# An antibody Fv against a bacterial zinc-ribbon protein

The binder covers two main patches of a bacterial zinc-ribbon domain-containing protein: a short central helix with the loop after it, and a helical region leading into the acidic tail.

Target sequence: MRTPAGTECRHYYEDFNRGRQTQECRLIKANTRSLPWTPPLCAKCRVPDVLRANGSPHLRLELTVRKRFGLFTALELTGYCGRHGRPVPDLMRGCEACAAED

Starting Fv: VH: QVQLVQSGAEVKKPGSSVKVSCKASGGNFNLYAISWVRQAPGQGLEYLGYINLYHDEIRYNQKFKGRVTITADKSTSTAYMELSSLRSEDTAVYYCARNRTLTPSRLSLAYWGQGTMVTVSS VL: DVVMTQSPLSLPVTLGQPASISCRSSQSVLFNKGLSFLYWFQQRPGQSPRRLIYKASNRASGVPDRFSGSGSGTDFTLKISRVEAEDVGVYYCMQSLQFPYTFGQGTKLEIK

Co-folded model of the target and the binder:
């Protein structure tokens, strides 16, 4: 769905039918170690760019909302390759083992 | 066996639009990307864009942005490319192509359709 | 855009002799050590393109072992060890490191 920041993201969900006012990021919702998601966070989120650059169905993303020194809100994004069982340190380039496959 | 079957040849007038279909079989359509490439008569290959069906990500070569629209119907395993405001230089064979594996983010064009001739003439 | 330049553009070859086609990119297409996003395609007369080589040096399934690819970064070569009649056609290199993906101009291989 289109995020409040105007980008398409498969992990964004909203429902305003029948008086409902649900907005969520499903990556944050699945991450119990994260602080709560808020709609303005999509403006600084890297997830849409990563999915555009790295279209692998094996990519497992973890998105975390954190507070840093003096209550600064930050987004942390990490990734893991479900096929090769290893971290993906450069999310824009993707899993190196996947890149070597045909 | 992977197959990409395209719609038949079309003759179009300048200023009109054309929509070419590409029906894919062999594998799970929703886990791949479909690319579109064209070839003018006697000329080389030119990349138009792709649709990544897993992430619903569409990307267009900026040369054609505003004139090309790529879509898909997952229920029929069919991708579409529409080119609008046709000119005589758009006369070409249009190909669809697919990657071999469920990865990667960078496409290798492993399987090709038979091509669709589009002729733009007054 | 990354410009792909092939040489020669026309390649007449005696049947049974080797052939060599060069492809140069205007920017590196190297992903990491030993991995370049460079591909070779063959288009026989009246047919769709067929992938021959992926990632510079790997033969695609069903491609005869007389075809080989080499090179890294910006300079690449497709070799045919002994040209056969069925090898007539146009050969294209392509890069897929940077969007838009781009092709070389093509090399027309003919039997003389």

Every structure and outcome here is computed, and none has been confirmed by experiment. Binder residues are marked HC (heavy chain) or LC (light chain), and unmarked residues are the target's. Numbering is sequential along each chain. Each mutant is built on and compared with the baseline, the best design so far.

## The central loop and its flanks

Q: HC N52 only brushes G55. How does HC N52T change affinity?

A: Predicted affinity is about the same, so the baseline stays. The threonine makes no lasting contact, and there was probably little to lose.

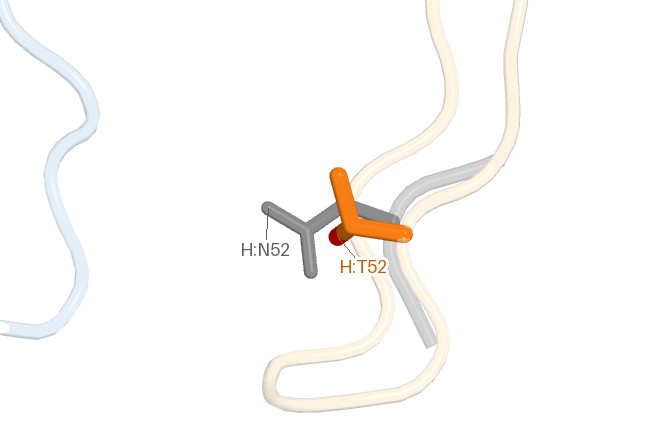
HC N52T, with the old side chain in gray overlaid on the new in orange, and no target residue (blue elsewhere) near enough to draw. The close-ups each come from a single predicted structure, whose polar contacts are dashed; the text counts only contacts that most of the models share.

Q: HC R106 grazes M92 and R93. LC F31 lies against R93, E96 and A99, its backbone hydrogen-bonding to R93, while LC K55 bonds to the backbones of A99 and E101. Do HC R106G, LC F31H and LC K55I together damage binding?

A: They do; predicted binding suffers badly, and the mutant cannot be placed reliably. Isoleucine cannot supply lysine's side-chain hydrogen bonds, but any of the three mutations may contribute.

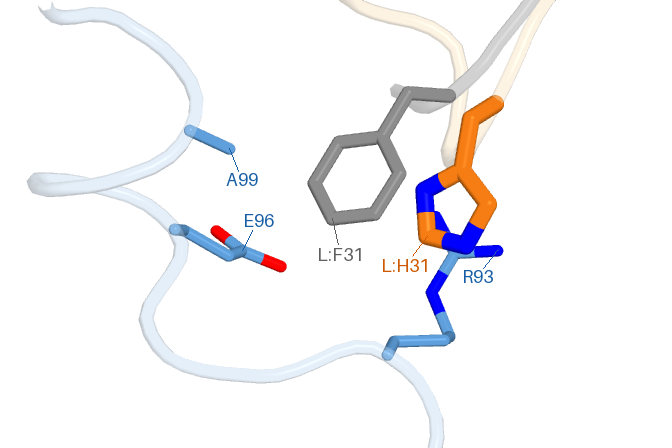
LC F31H, overlaid on the baseline pose beside R93, E96 and A99.

Q: HC H55 hydrogen-bonds to R10 and the G55 backbone. HC L102 skims P57 and H58, and HC S105 skims A53. How do HC H55Y, HC L102P and HC S105V affect the bound state?

A: It is predicted to be destabilised. With no dependable pose, contacts cannot show why.

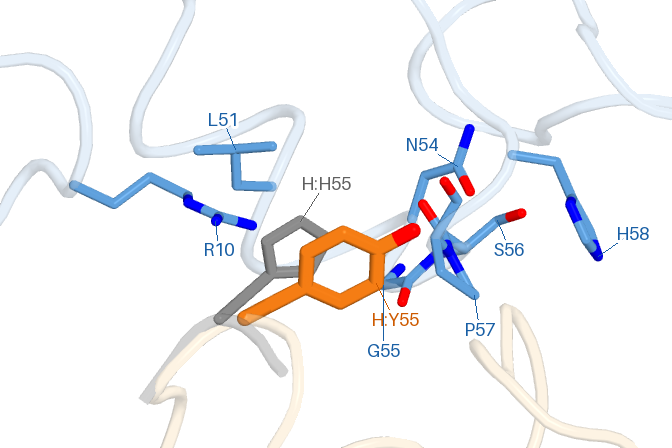
HC H55Y, overlaid on the baseline pose near R10, L51 and N54 through H58.

Q: HC S105 lightly touches A53. How does HC S105K alone change affinity?

A: It lowers predicted affinity and leaves the pose uncertain. A long, positive side chain may be unwelcome near R52.

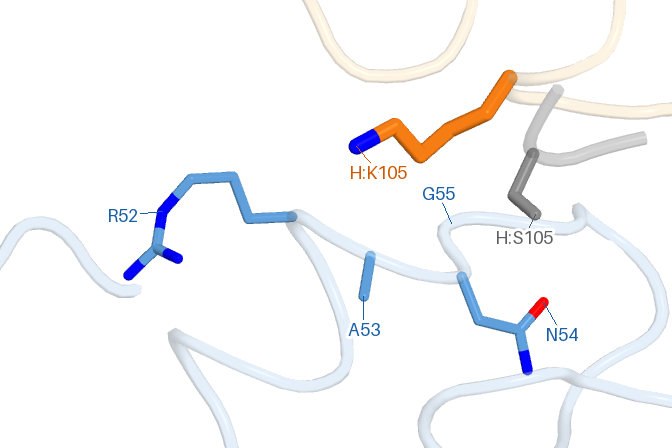
HC S105K beside R52, A53, N54 and G55.

Q: HC H55 bonds to R10 and G55, HC I58 grazes R52, and HC R100 forms a salt bridge with D102. Do HC H55S, HC I58Y and HC R100E harm binding?

A: They do; modelled binding weakens, and no clear pose emerges. Glutamate could repel D102, although that mutation is not tested alone.

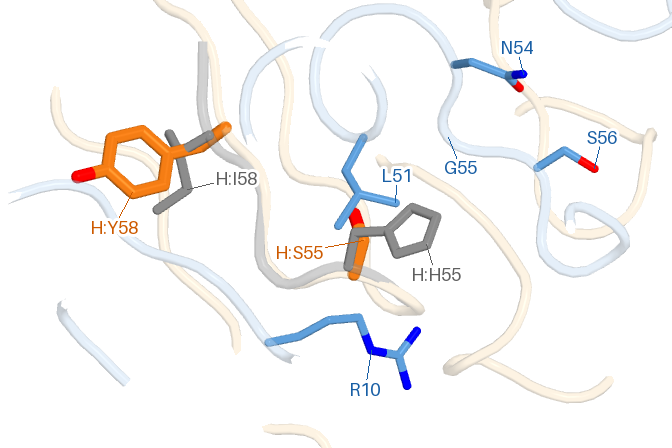
HC H55S and HC I58Y, overlaid on the baseline pose with R10, L51, G55 and S56.

Q: HC T103 rests on S56 and H58, LC F31 covers R93, E96 and A99, and LC K55 bonds to the backbones of A99 and E101. What do HC T103F, LC F31Y and LC K55I do to the bound state?

A: It is predicted to be greatly destabilised, with no trustworthy placement. Both severe losses so far share LC K55I, which casts suspicion on it, though the bulky phenylalanine could also crowd the central loop.

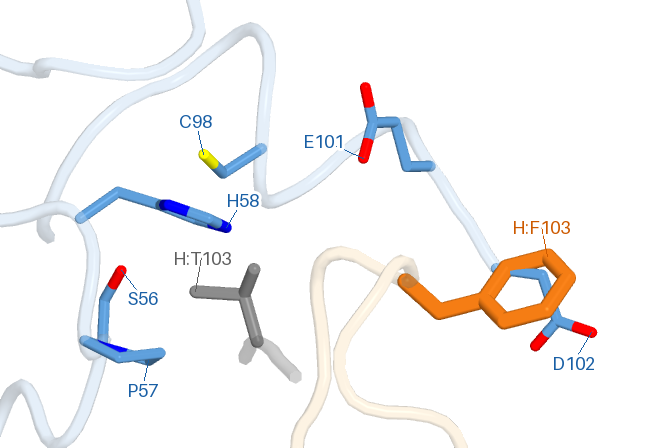
HC T103F, overlaid on the baseline pose among S56, P57, H58, C98 and D102.

## Around R52, G55 and R93

Q: HC N52 brushes G55, HC H55 bonds to R10 and G55, and LC N32 skims R93 and E96. How do HC N52T, HC H55Y and LC N32S change affinity?

A: They raise predicted affinity, and this mutant becomes the baseline. HC Y55 nestles against R10, L51, G55 and S56 and hydrogen-bonds to the S56 backbone, while HC R59 no longer sits near the like-charged R52. The larger ring plausibly fills this site better, but it cannot take sole credit and also appeared in an earlier losing combination.

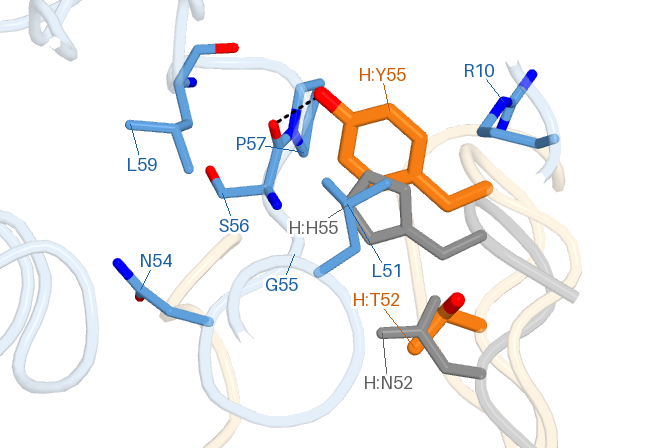
HC H55Y and HC N52T with R10, L51, G55, S56 and L59.

Q: HC I58 now has no lasting target contact. Does HC I58A damage binding?

A: It doesn't; predicted binding improves, and the mutation is kept. Alanine only grazes R52. Elsewhere, HC T52 settles against G55 and LC S32 hydrogen-bonds to E96, while LC F31 loses its backbone bond to R93. The benefit seems indirect, perhaps a shift in how the binder sits.

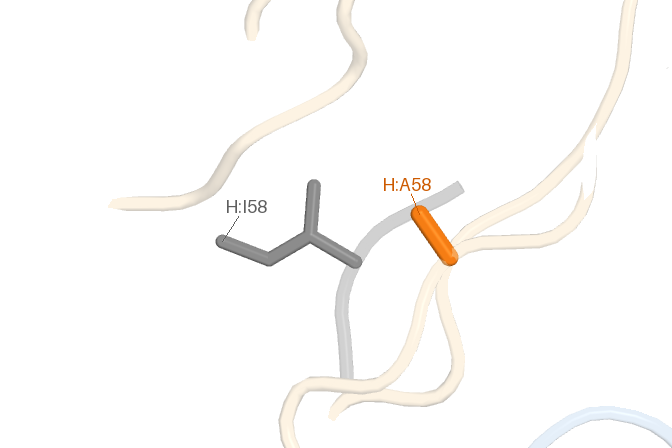
HC I58A, with no target residue near enough to draw.

Q: HC R100 pairs with D102, HC L102 skims P57, and LC L97 brushes R93. How do HC R100K, HC L102P and LC L97Y affect the bound state?

A: It is predicted to be stabilised, and all three enter the baseline. Lysine keeps the salt bridge, proline grazes S56 and P57, and LC Y97 leans on R93, bonding to it through its own backbone. HC R106 gains a hydrogen bond to the M92 backbone, and LC F31 reaches D90. Added packing or a stiffer HC loop could be responsible.

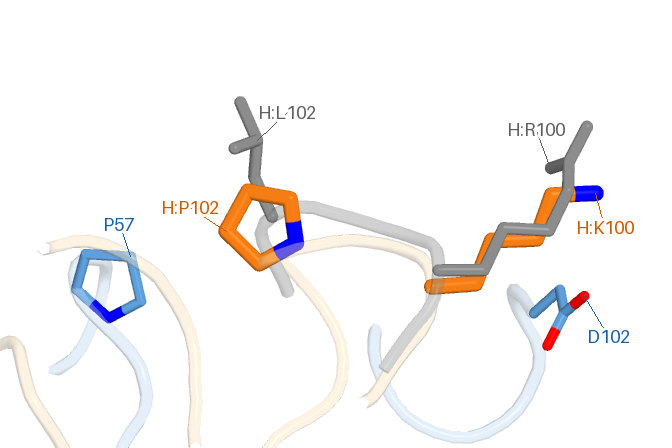
HC R100K and HC L102P with P57 and D102.

Q: HC Y50 hydrogen-bonds to the R52 backbone. How does HC Y50V change affinity?

A: Predicted affinity falls, so tyrosine stays. Valine makes no steady contact, and the recently gained contacts with M92 and D90 disappear. A much smaller side chain may support the neighbouring binder loops less well.

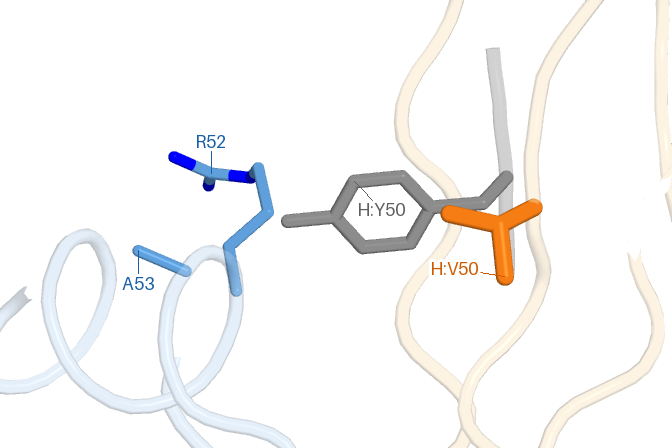
HC Y50V beside R52 and A53.

Q: HC E57 lies against L51 and forms a salt bridge with R52. LC F31 touches D90, R93, E96 and A99, and LC Y97 holds R93. Do HC E57V, LC F31Y and the reversion LC Y97L harm binding?

A: They don't; computed binding improves, giving a new baseline. Valine keeps the packing against L51 and R52 without the salt bridge. LC Y31 hydrogen-bonds with R93, while LC L97 lets go and HC R106 loses its hold on M92 and R93. HC Y55 switches its bond from the S56 backbone to that of L59. Nonpolar packing by L51 and the new bonding to R93 may outweigh the losses, but no single mutation is isolated.

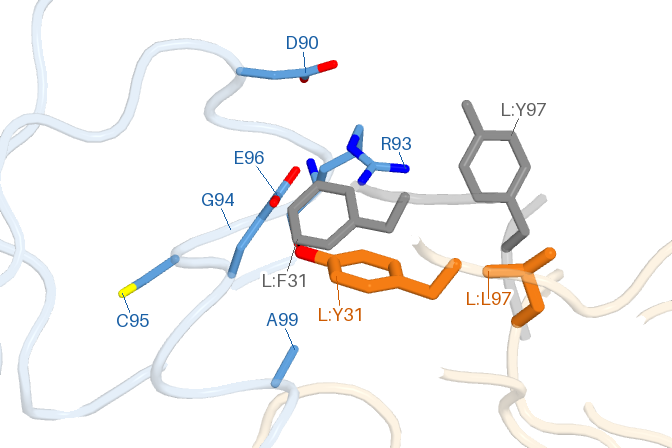
LC F31Y and LC Y97L with D90, R93, E96 and A99.

## The acidic tail and the central helix

Q: HC S108 just reaches D102. What does HC S108Y do to the bound state?

A: It is predicted to be essentially unaltered, so the baseline stands. Tyrosine finds no steady partner. LC L35 gains packing against A99 while HC T101 loses it against D102, and these changes may cancel.

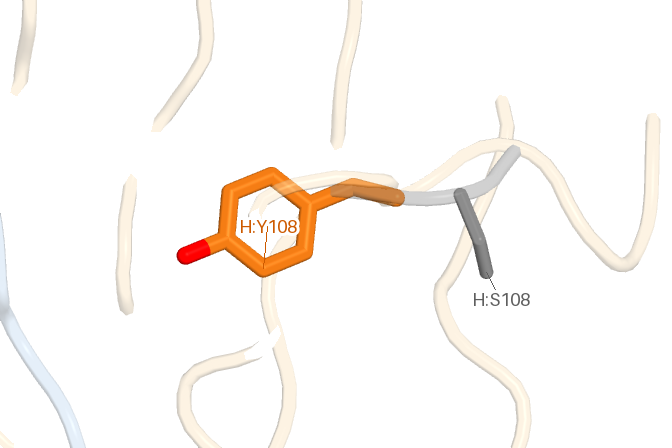
HC S108Y, with the old binder overlaid on the new pose and no target residue near enough to draw.

Q: HC T52 rests on G55, HC V57 meets L51 and R52, and HC T101 hydrogen-bonds to the D102 backbone. How do HC T52D, HC V57I and HC T101K change affinity?

A: They lower predicted affinity and are dropped. Isoleucine keeps valine's contacts, but aspartate scarcely reaches G55, and lysine loses the hydrogen bond while bringing its positive charge near R83. Packing against A53 and C98 is also lost. These costs probably exceed the gains from new bonds to R10 and S56.

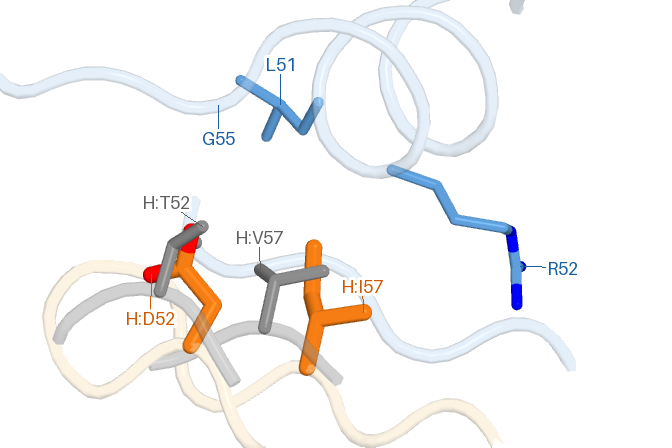
HC V57I and HC T52D with L51, R52 and G55.

Q: HC Y50 still bonds to the R52 backbone. Does HC Y50I damage binding?

A: It doesn't; predicted binding is about level, and the baseline is unchanged. Isoleucine loses the bond just as valine did, so that loss alone cannot explain the earlier drop. Its extra bulk, the different baseline or a new contact between LC L35 and A99 may compensate.

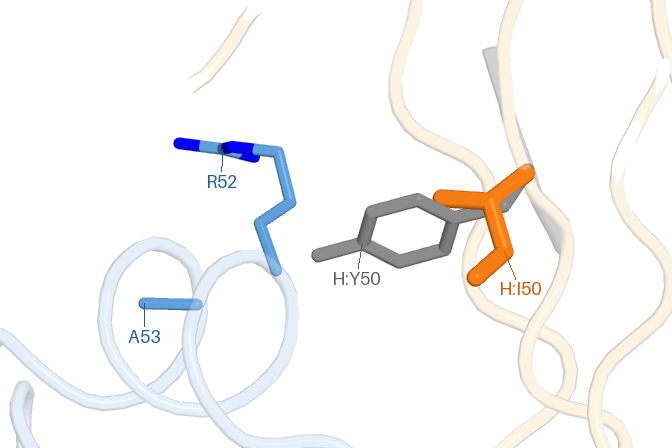
HC Y50I beside R52 and A53.

Q: HC R59 leans on A53, HC S108 brushes D102, and LC Y54 lies against D102. How do HC R59K, HC S108N and LC Y54N affect the bound state?

A: It is predicted to be destabilised. HC K59 only grazes R52, HC N108 stays marginal, and LC N54 trades packing for a hydrogen bond to D102. That bond may not repay the packing lost at both patches.

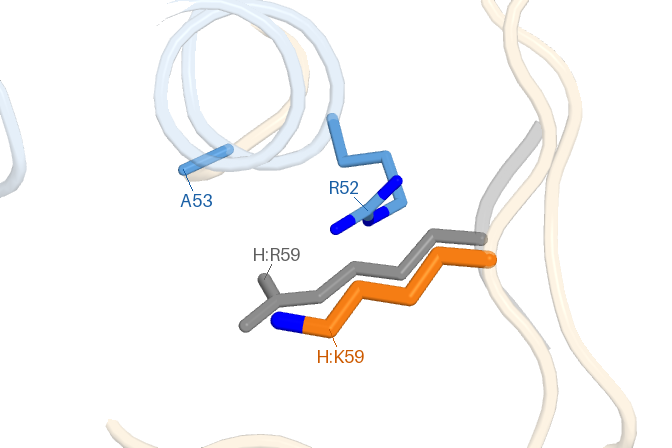
HC R59K beside R52 and A53.

## The whole interface

The best design carries HC N52T, HC H55Y, HC E57V, HC I58A, HC R100K, HC L102P, LC F31Y and LC N32S. It is predicted to bind far better than the start, with a confidently modelled interface.

Final Fv: VH: QVQLVQSGAEVKKPGSSVKVSCKASGGNFNLYAISWVRQAPGQGLEYLGYITLYYDVARYNQKFKGRVTITADKSTSTAYMELSSLRSEDTAVYYCARNKTPTPSRLSLAYWGQGTMVTVSS VL: DVVMTQSPLSLPVTLGQPASISCRSSQSVLYSKGLSFLYWFQQRPGQSPRRLIYKASNRASGVPDRFSGSGSGTDFTLKISRVEAEDVGVYYCMQSLQFPYTFGQGTKLEIK

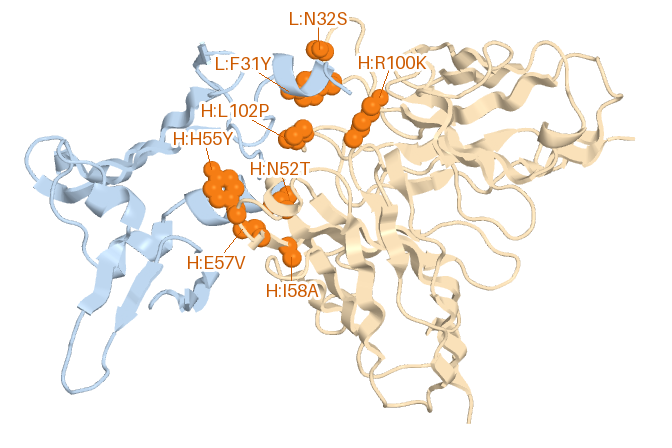
The final complex, with the target pale blue, the binder pale orange and side chains that differ from the start as orange spheres.

At the central patch, the predictions favor uncharged packing: aromatic HC Y55 against R10, L51 and G55, compact HC T52 and HC V57 nearby, and HC Y54 and HC P104 against P57. They also prefer alanine to isoleucine at HC 58. Across R93, E96 and A99, they favor a ring that can also hydrogen-bond, as in LC Y31.

At the acidic tail, they favor positive charges and hydrogen-bond donors. HC K100 and LC R51 pair with D102, LC Y54 lies against it, and HC T101 and LC K55 bond to the target's backbone.

The predictions argue directly against lysine at HC 105 and valine at HC 50. On the weaker evidence of combined mutations, they also discourage acids at HC 52 or HC 100, lysine at HC 101, and giving up LC Y54 or LC K55.